The target is ferrous iron transport protein A from Pseudomonadota.

Target sequence: MRSLASLKAGQTGTVSGFTREDIVTQRLMQLGVLEGATVDVVRRAPAGDPIEIRILGYMLSLRTAEAETILIDPLDPT

Starting nanobody binder, numbered sequentially rather than by an antibody scheme: DVQLVESGGGLVQPGGSLRLSCAASGDISSIIIMGWYRQAPGKQRELVATIATETYIYYADSVKGRFTISRDNAKNTVYLQMNSLRPEDTAVYYCNAIAVIRPTGVDDYWGQGTLVTVSS

Predicted starting complex, target first:
Amino acid sequence: MRSLASLKAGQTGTVSGFTREDIVTQRLMQLGVLEGATVDVVRRAPAGDPIEIRILGYMLSLRTAEAETILIDPLDPT
Amino acid sequence: DVQLVESGGGLVQPGGSLRLSCAASGDISSIIIMGWYRQAPGKQRELVATIATETYIYYADSVKGRFTISRDNAKNTVYLQMNSLRPEDTAVYYCNAIAVIRPTGVDDYWGQGTLVTVSS
């Protein structure tokens, strides 16, 4: 089971859920991070944070702590 | 700017149904996600259901199977069909819309709220 934080730039995954339910994850769901959504990691800063993703055709910038709450089924070819 | 107007709240008996509507107006072309939240007295606002542009839908566990969110893009309106209502569904229901900001980020918009009371 992988989190969104584990994906590299250029990788894609499908949201499978969240590690917890709180104000942070409710905000992510409000922003379209929903089970079944496709997320593309567009870029990561050299330190790995922030993480820029594309979801639902628009761009979000996430902190690592936020991305760690998002569970992913990777779709990226290995 | 985006304006959201909720309607359809009211008093209903347990087991009854209500349909909430949220009409969006203004700069609606930037809206990508709409949803319903509720806040009961003494509790935190909680997410009830969301619907994204690509028809991805979420329901809170407490309402799955009883509530249905839908969106009419031609009318820029989102609906919440609430069936099998229970006293614990009593709350003020708020519509929310998320609009994209360029180059990245979003703005949130909230309606005024509509009261739903489930009581015998």

All structures and binding outcomes here are predictions, with no experimental measurements behind them.

## Variant 1: positions 33 and 100

With p.Ile33Val + p.Val100Pro, predicted affinity rises sharply over the starting design. In the binder's CDR1 loop, Ile33 rests against target Leu31, Gly32 and Leu56, which the shorter valine only grazes. In CDR3, proline keeps valine's contact with target Tyr58, while elsewhere binder Thr50 gains contact with target Leu34. Less crowding or a stiffer loop could explain the gain. This variant becomes the parent, the design on which further edits are made.

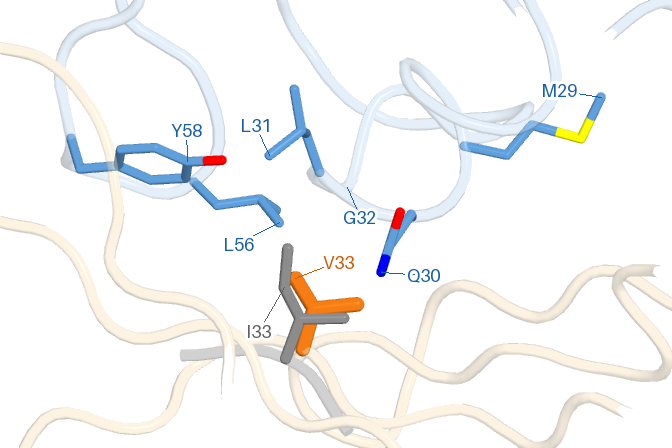
The p.Ile33Val edit, old side chain gray and new orange, with target residues including Leu31, Gly32 and Leu56 in blue. The close-ups each come from a single predicted structure, whose polar contacts are dashed; the text goes by what most predictions agree on, which may be fewer bonds.

## Variant 2: position 96

Predicted affinity rises with p.Asn96Tyr. This CDR3 position gives up its hydrogen bond to target Gln30 but still lies against it. Binder Tyr37 now hydrogen-bonds to that glutamine and binder Trp110 touches it, while binder Asp108 loses its bond to it. The broad aromatic ring may help enclose Gln30. Tyr96 is carried forward.

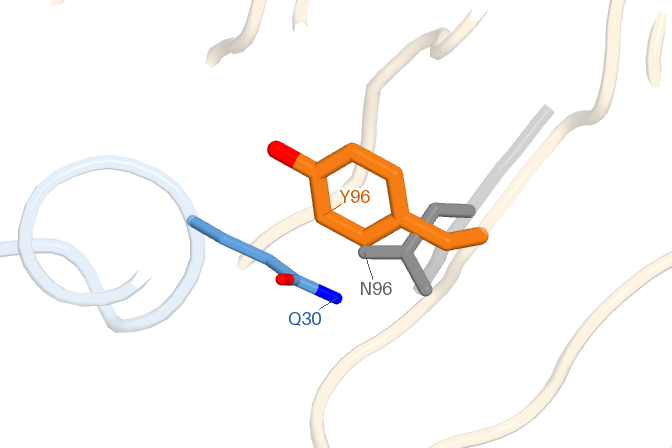
The p.Asn96Tyr edit beside target Gln30.

## Variant 3: positions 32 and 96

The pair p.Ile32Val + p.Tyr96His makes predicted affinity fall. Binder Val32 retains the CDR1 contact with target Tyr58, and His96 hydrogen-bonds to target Gln30. However, binder Ile98 parts from Gln30, and binder Thr104 loses target Leu60 and its hydrogen bond to target Glu52. CDR3 may fit less closely, though neither edit can be singled out. The parent stays.

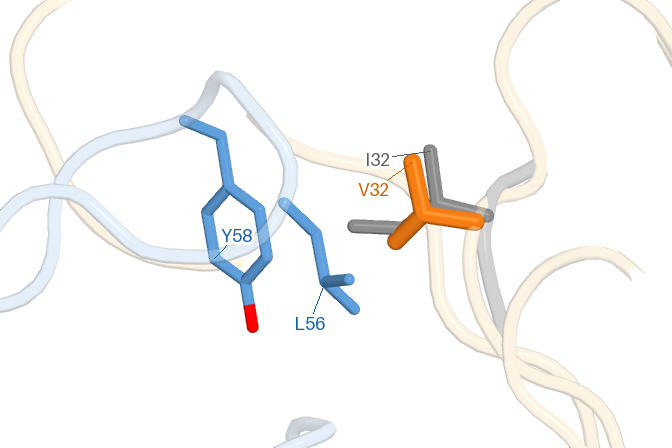
The p.Ile32Val edit with target Leu56 and Tyr58.

## Variant 4: position 105

After p.Gly105Met, predicted affinity falls. In CDR3, Gly105 forms a main-chain hydrogen bond with the backbone of target Met59; methionine loses it and hardly reaches that residue. Lacking a side chain, glycine probably permits a close approach or backbone shape that methionine disfavors. The edit is dropped.

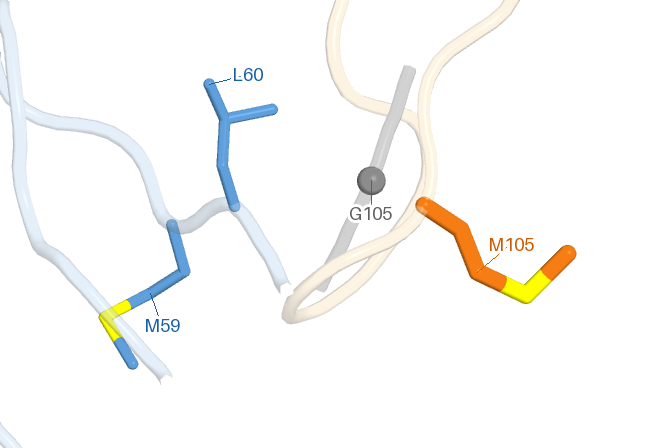
The p.Gly105Met edit with target Met59 and Leu60.

## Variant 5: position 104

Predicted affinity is essentially unchanged by p.Thr104Val. Valine resembles threonine in shape and preserves this CDR3 position's contacts with target Met59, Leu60 and Ser61, but has no hydroxyl to bond with target Glu52. That bond apparently adds little, perhaps because water competes for it. The parent keeps Thr104.

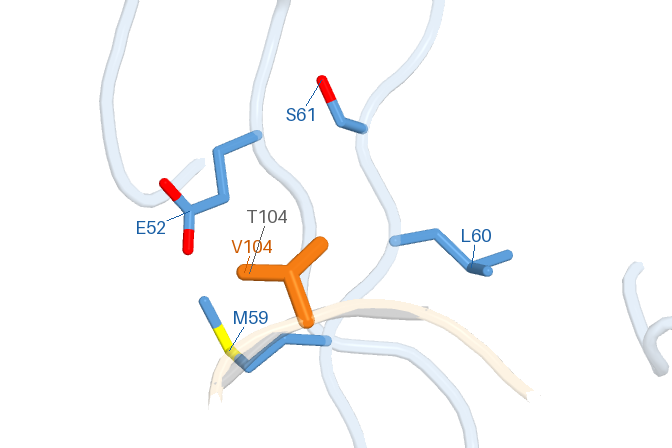
The p.Thr104Val edit among target Glu52, Met59, Leu60 and Ser61.

## Variant 6: positions 32, 54, 55 and 56

With p.Ile32Val + p.Glu54Asn + p.Thr55Gly + p.Tyr56Leu, predicted affinity rises. In CDR2, the binder's new Leu56 covers target Leu34, Gly36 and Ala37 as tyrosine does, but no longer reaches target Leu56. Binder Val32, Ala52 and Asn54 now meet that hydrophobic side chain instead. Binder position 55 makes no lasting contact either way, though glycine might help the loop turn. The credit cannot be divided, and all four edits enter the parent.

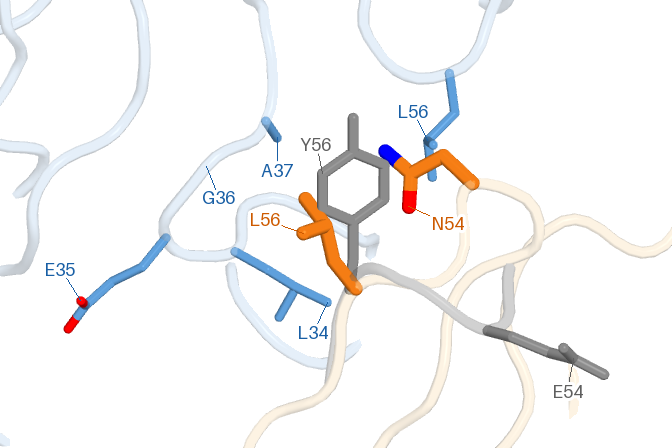
The p.Tyr56Leu + p.Glu54Asn edits with target Leu34, Gly36, Ala37 and Leu56.

## Variant 7: positions 58, 96, 103 and 108

Combining p.Tyr58Phe + p.Tyr96Met + p.Pro103Met + p.Asp108Phe makes predicted affinity fall steeply. No reliable binding arrangement emerges, so new contacts cannot be read. In the parent, Tyr58 touches target Met29, Tyr96 meets target Gln30, Pro103 brushes target Met59, and Asp108 forms a salt bridge with target Arg27. Removing that charge pair is one plausible cause among several. None of these edits is kept.

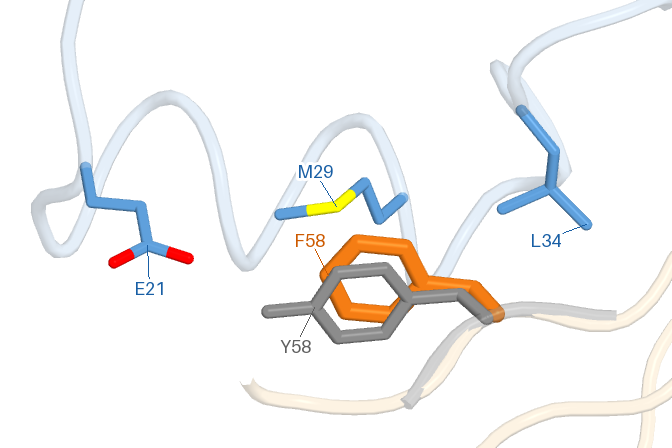
The p.Tyr58Phe edit laid onto the parent's pose, with target Glu21, Met29 and Leu34.

## Variant 8: positions 56 and 108

For p.Leu56Ile + p.Asp108Asn, the fall in predicted affinity is large. Binder Ile56 touches the same target residues as leucine. Neutral Asn108 replaces the salt bridge with hydrogen bonds to target Arg27 and Gln30. The lost charge seems the likelier cause, but isoleucine's different branching may contribute. The parent is retained.

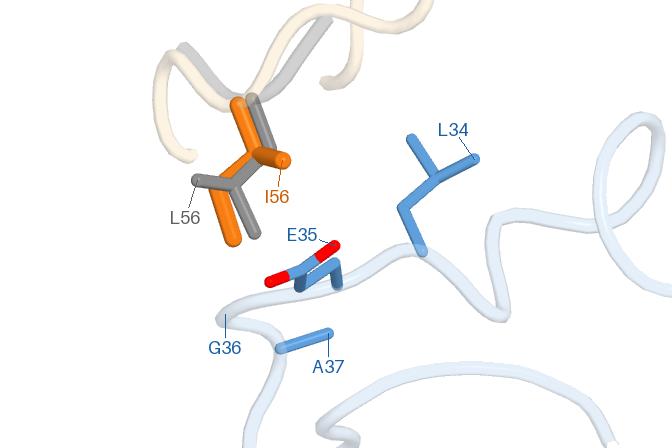
The p.Leu56Ile edit with target Leu34, Glu35, Gly36 and Ala37.

## Variant 9: positions 33 and 108

With p.Val33Ile + p.Asp108Glu, predicted affinity falls. Binder Ile33 regains fuller contact with target Leu31, Gly32 and Leu56, and Glu108 preserves the salt bridge, yet binder Ile98 loses target Gln30. Each edit adds a carbon, and either might nudge neighboring residues out of place. Both are discarded.

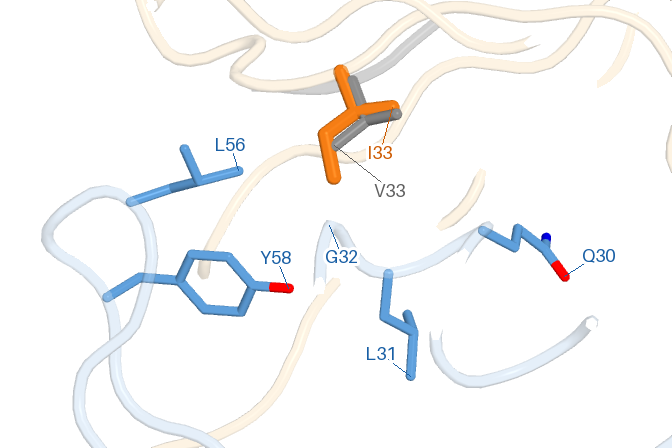
The p.Val33Ile edit near target Leu31, Gly32 and Leu56.

## Variant 10: position 52

The edit p.Ala52Phe makes predicted affinity fall sharply. Alanine in CDR2 touches target Leu56, and phenylalanine also reaches target Gly32 and Leu34. Binder Tyr58 gains contact with Leu34, but binder Thr50 and Leu56 lose it, and binder Leu47 no longer rests against target Gln26. The ring probably wedges into a space suited to a methyl group. Ala52 stays.

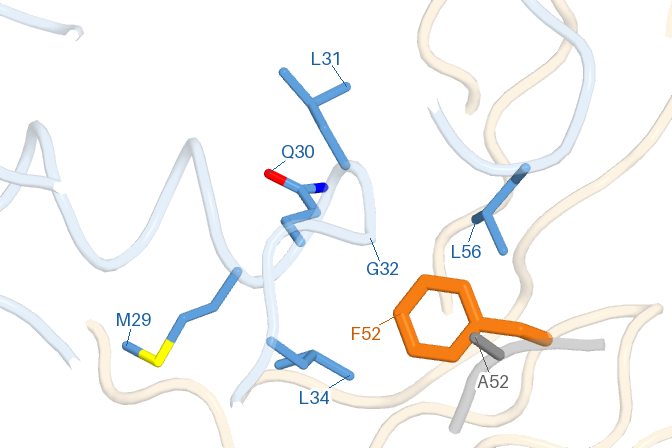
The p.Ala52Phe edit near target Gly32, Leu34 and Leu56.

## Variant 11: positions 32 and 100

After p.Val32Trp + p.Pro100Asp, predicted affinity falls far below the parent's. Both original binder residues lean on target Tyr58, and Val32 also meets target Leu56. The variant cannot be placed with confidence. Tryptophan's bulk, aspartate's charge beside a largely nonpolar patch, or the loss of proline's rigidity could be responsible. Neither edit is kept.

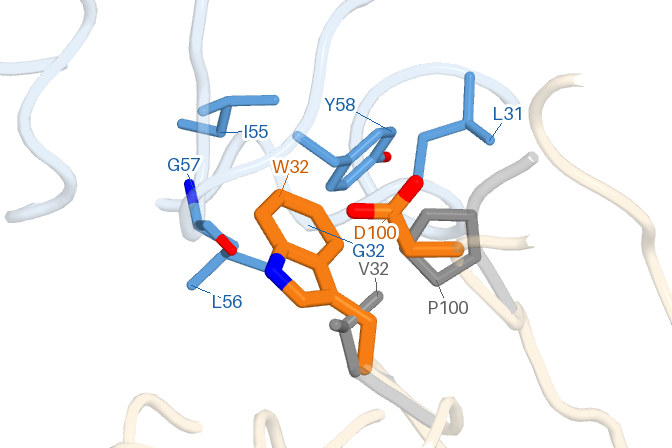
The p.Val32Trp + p.Pro100Asp edits laid onto the parent's pose, near target Leu56 and Tyr58.

## Variant 12: position 96

With p.Tyr96Glu alone, predicted affinity falls. Glutamate stays against target Gln30 and adds a hydrogen bond to it, while binder Thr50 loses target Leu34. The bond may not repay the loss of the ring and that more distant contact. The parent keeps Tyr96.

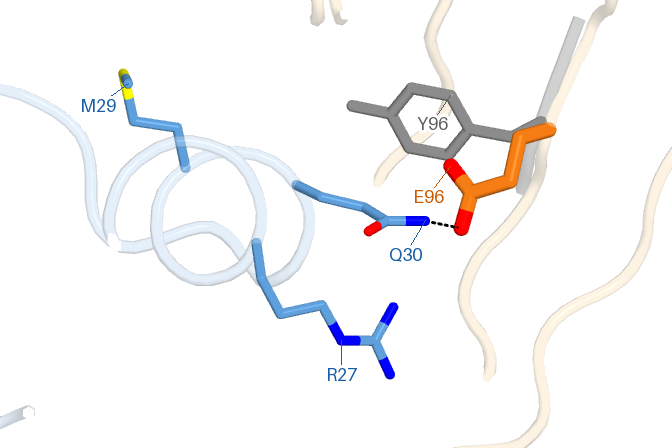
The p.Tyr96Glu edit with target Arg27, Met29 and Gln30.

## Variant 13: position 105

When p.Gly105Met is made on the current parent, predicted affinity again falls. Position 105 loses its backbone hydrogen bond to target Met59, although this time binder Thr104 forms one instead. The same outcome in two backgrounds supports a preference for glycine over methionine, and Gly105 stays.

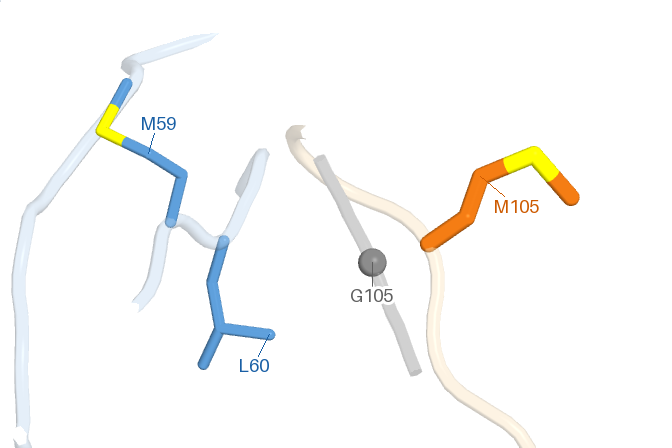
The p.Gly105Met edit beside target Met59 and Leu60.

## Variant 14: positions 33, 56, 58 and 105

Together, p.Val33Tyr + p.Leu56Ile + p.Tyr58His + p.Gly105Ile bring a steep fall in predicted affinity. The modelled complex is too uncertain to assign contacts. Tyrosine may crowd target Leu31 and Gly32, and Ile105 may disrupt backbone pairing with target Met59, but the CDR2 edits facing target Met29 and Leu34 could also matter. The parent is unchanged.

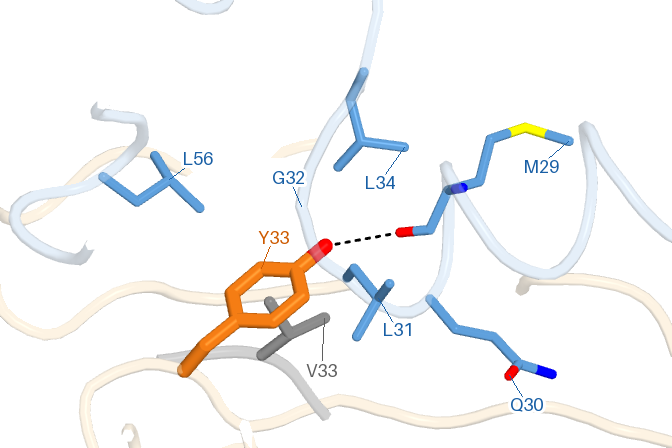
The p.Val33Tyr edit with target residues including Leu31, Gly32 and Leu56.

## Variant 15: positions 54, 55, 56 and 96

The edits p.Asn54Glu + p.Gly55Thr + p.Leu56Tyr + p.Tyr96Asn restore starting residues, and predicted affinity falls. Contact with target Leu56 passes from binder position 54 to binder Tyr56. Binder Asn96 and Asp108 hydrogen-bond to target Gln30, while binder Tyr37 stops doing so. This agrees with the earlier gains without separating their causes. The parent stands.

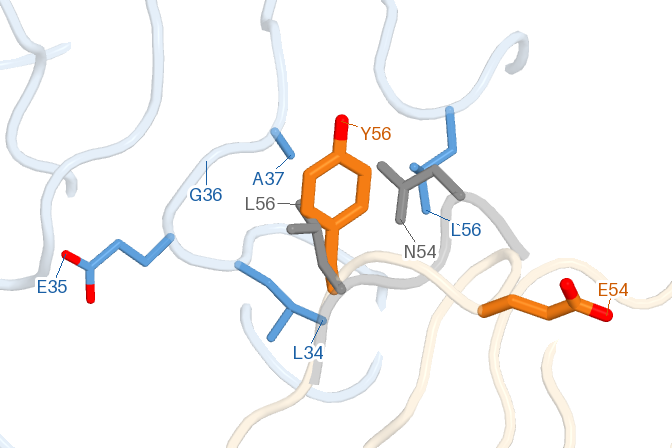
The p.Leu56Tyr + p.Asn54Glu edits with target Leu34, Gly36, Ala37 and Leu56.

## Variant 16: positions 50 and 96

With p.Thr50Val + p.Tyr96Asp, predicted affinity holds about level. Binder Val50 keeps threonine's contact with target Leu34. Asp96 hydrogen-bonds to target Gln30 as binder Tyr37 loses its bond, so neither that bond nor the Tyr96 ring seems indispensable. A more hydrophobic partner for Leu34 might offset a cost at position 96, but neither edit is tested alone. The parent is kept.

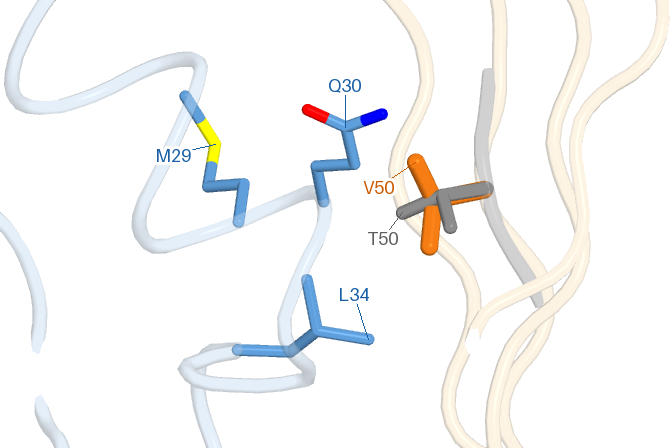
The p.Thr50Val edit with target Met29, Gln30 and Leu34.

## The final design

Variant 6 is the best overall, with predicted affinity far above the start and a confidently modelled interface. It carries p.Ile32Val + p.Ile33Val + p.Glu54Asn + p.Thr55Gly + p.Tyr56Leu + p.Asn96Tyr + p.Val100Pro.

Final sequence: DVQLVESGGGLVQPGGSLRLSCAASGDISSIVVMGWYRQAPGKQRELVATIATNGLIYYADSVKGRFTISRDNAKNTVYLQMNSLRPEDTAVYYCYAIAPIRPTGVDDYWGQGTLVTVSS

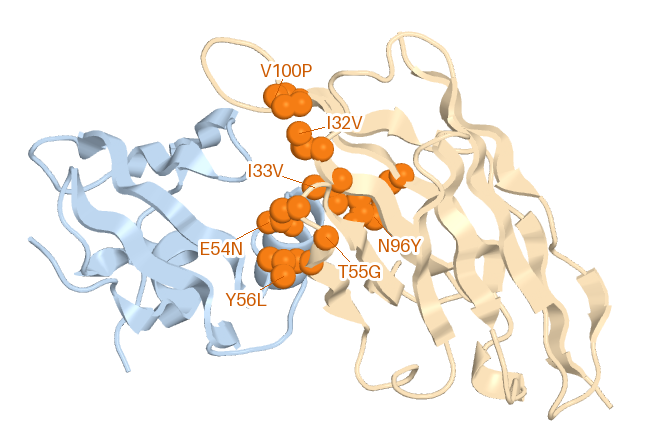
The final complex, target pale blue and binder pale orange, with side chains that differ from the start as orange spheres.

## What the predictions favor

At the target's helix, the predictions favor binder Asp108 opposite target Arg27, and binder Tyr37, Tyr96 and Ile98 around target Gln30. Tyrosine beats asparagine and glutamate at position 96 in single edits, although aspartate paired with Val50 roughly matches it. Framework Leu47 bonds to target Gln26, and binder Val106 meets target Leu31, but neither is varied.

Around target Leu34, Leu56 and Tyr58, the favored side chains are modest in size and mostly nonpolar: binder Val32, Val33, Thr50, Ala52, Asn54, Leu56 and Pro100. Only Ala52 is supported by an isolated edit. Along the target's Met59 strand, binder Gly105 supplies backbone pairing, while position 104 accepts threonine or valine.

The predictions argue against bulk at binder positions 52 and 105 and, less certainly because the edits come in combination, against large rings at 32 or 33, a charge at 100, and neutralizing Asp108. They give no reason to trade a close fit for an extra hydrogen bond.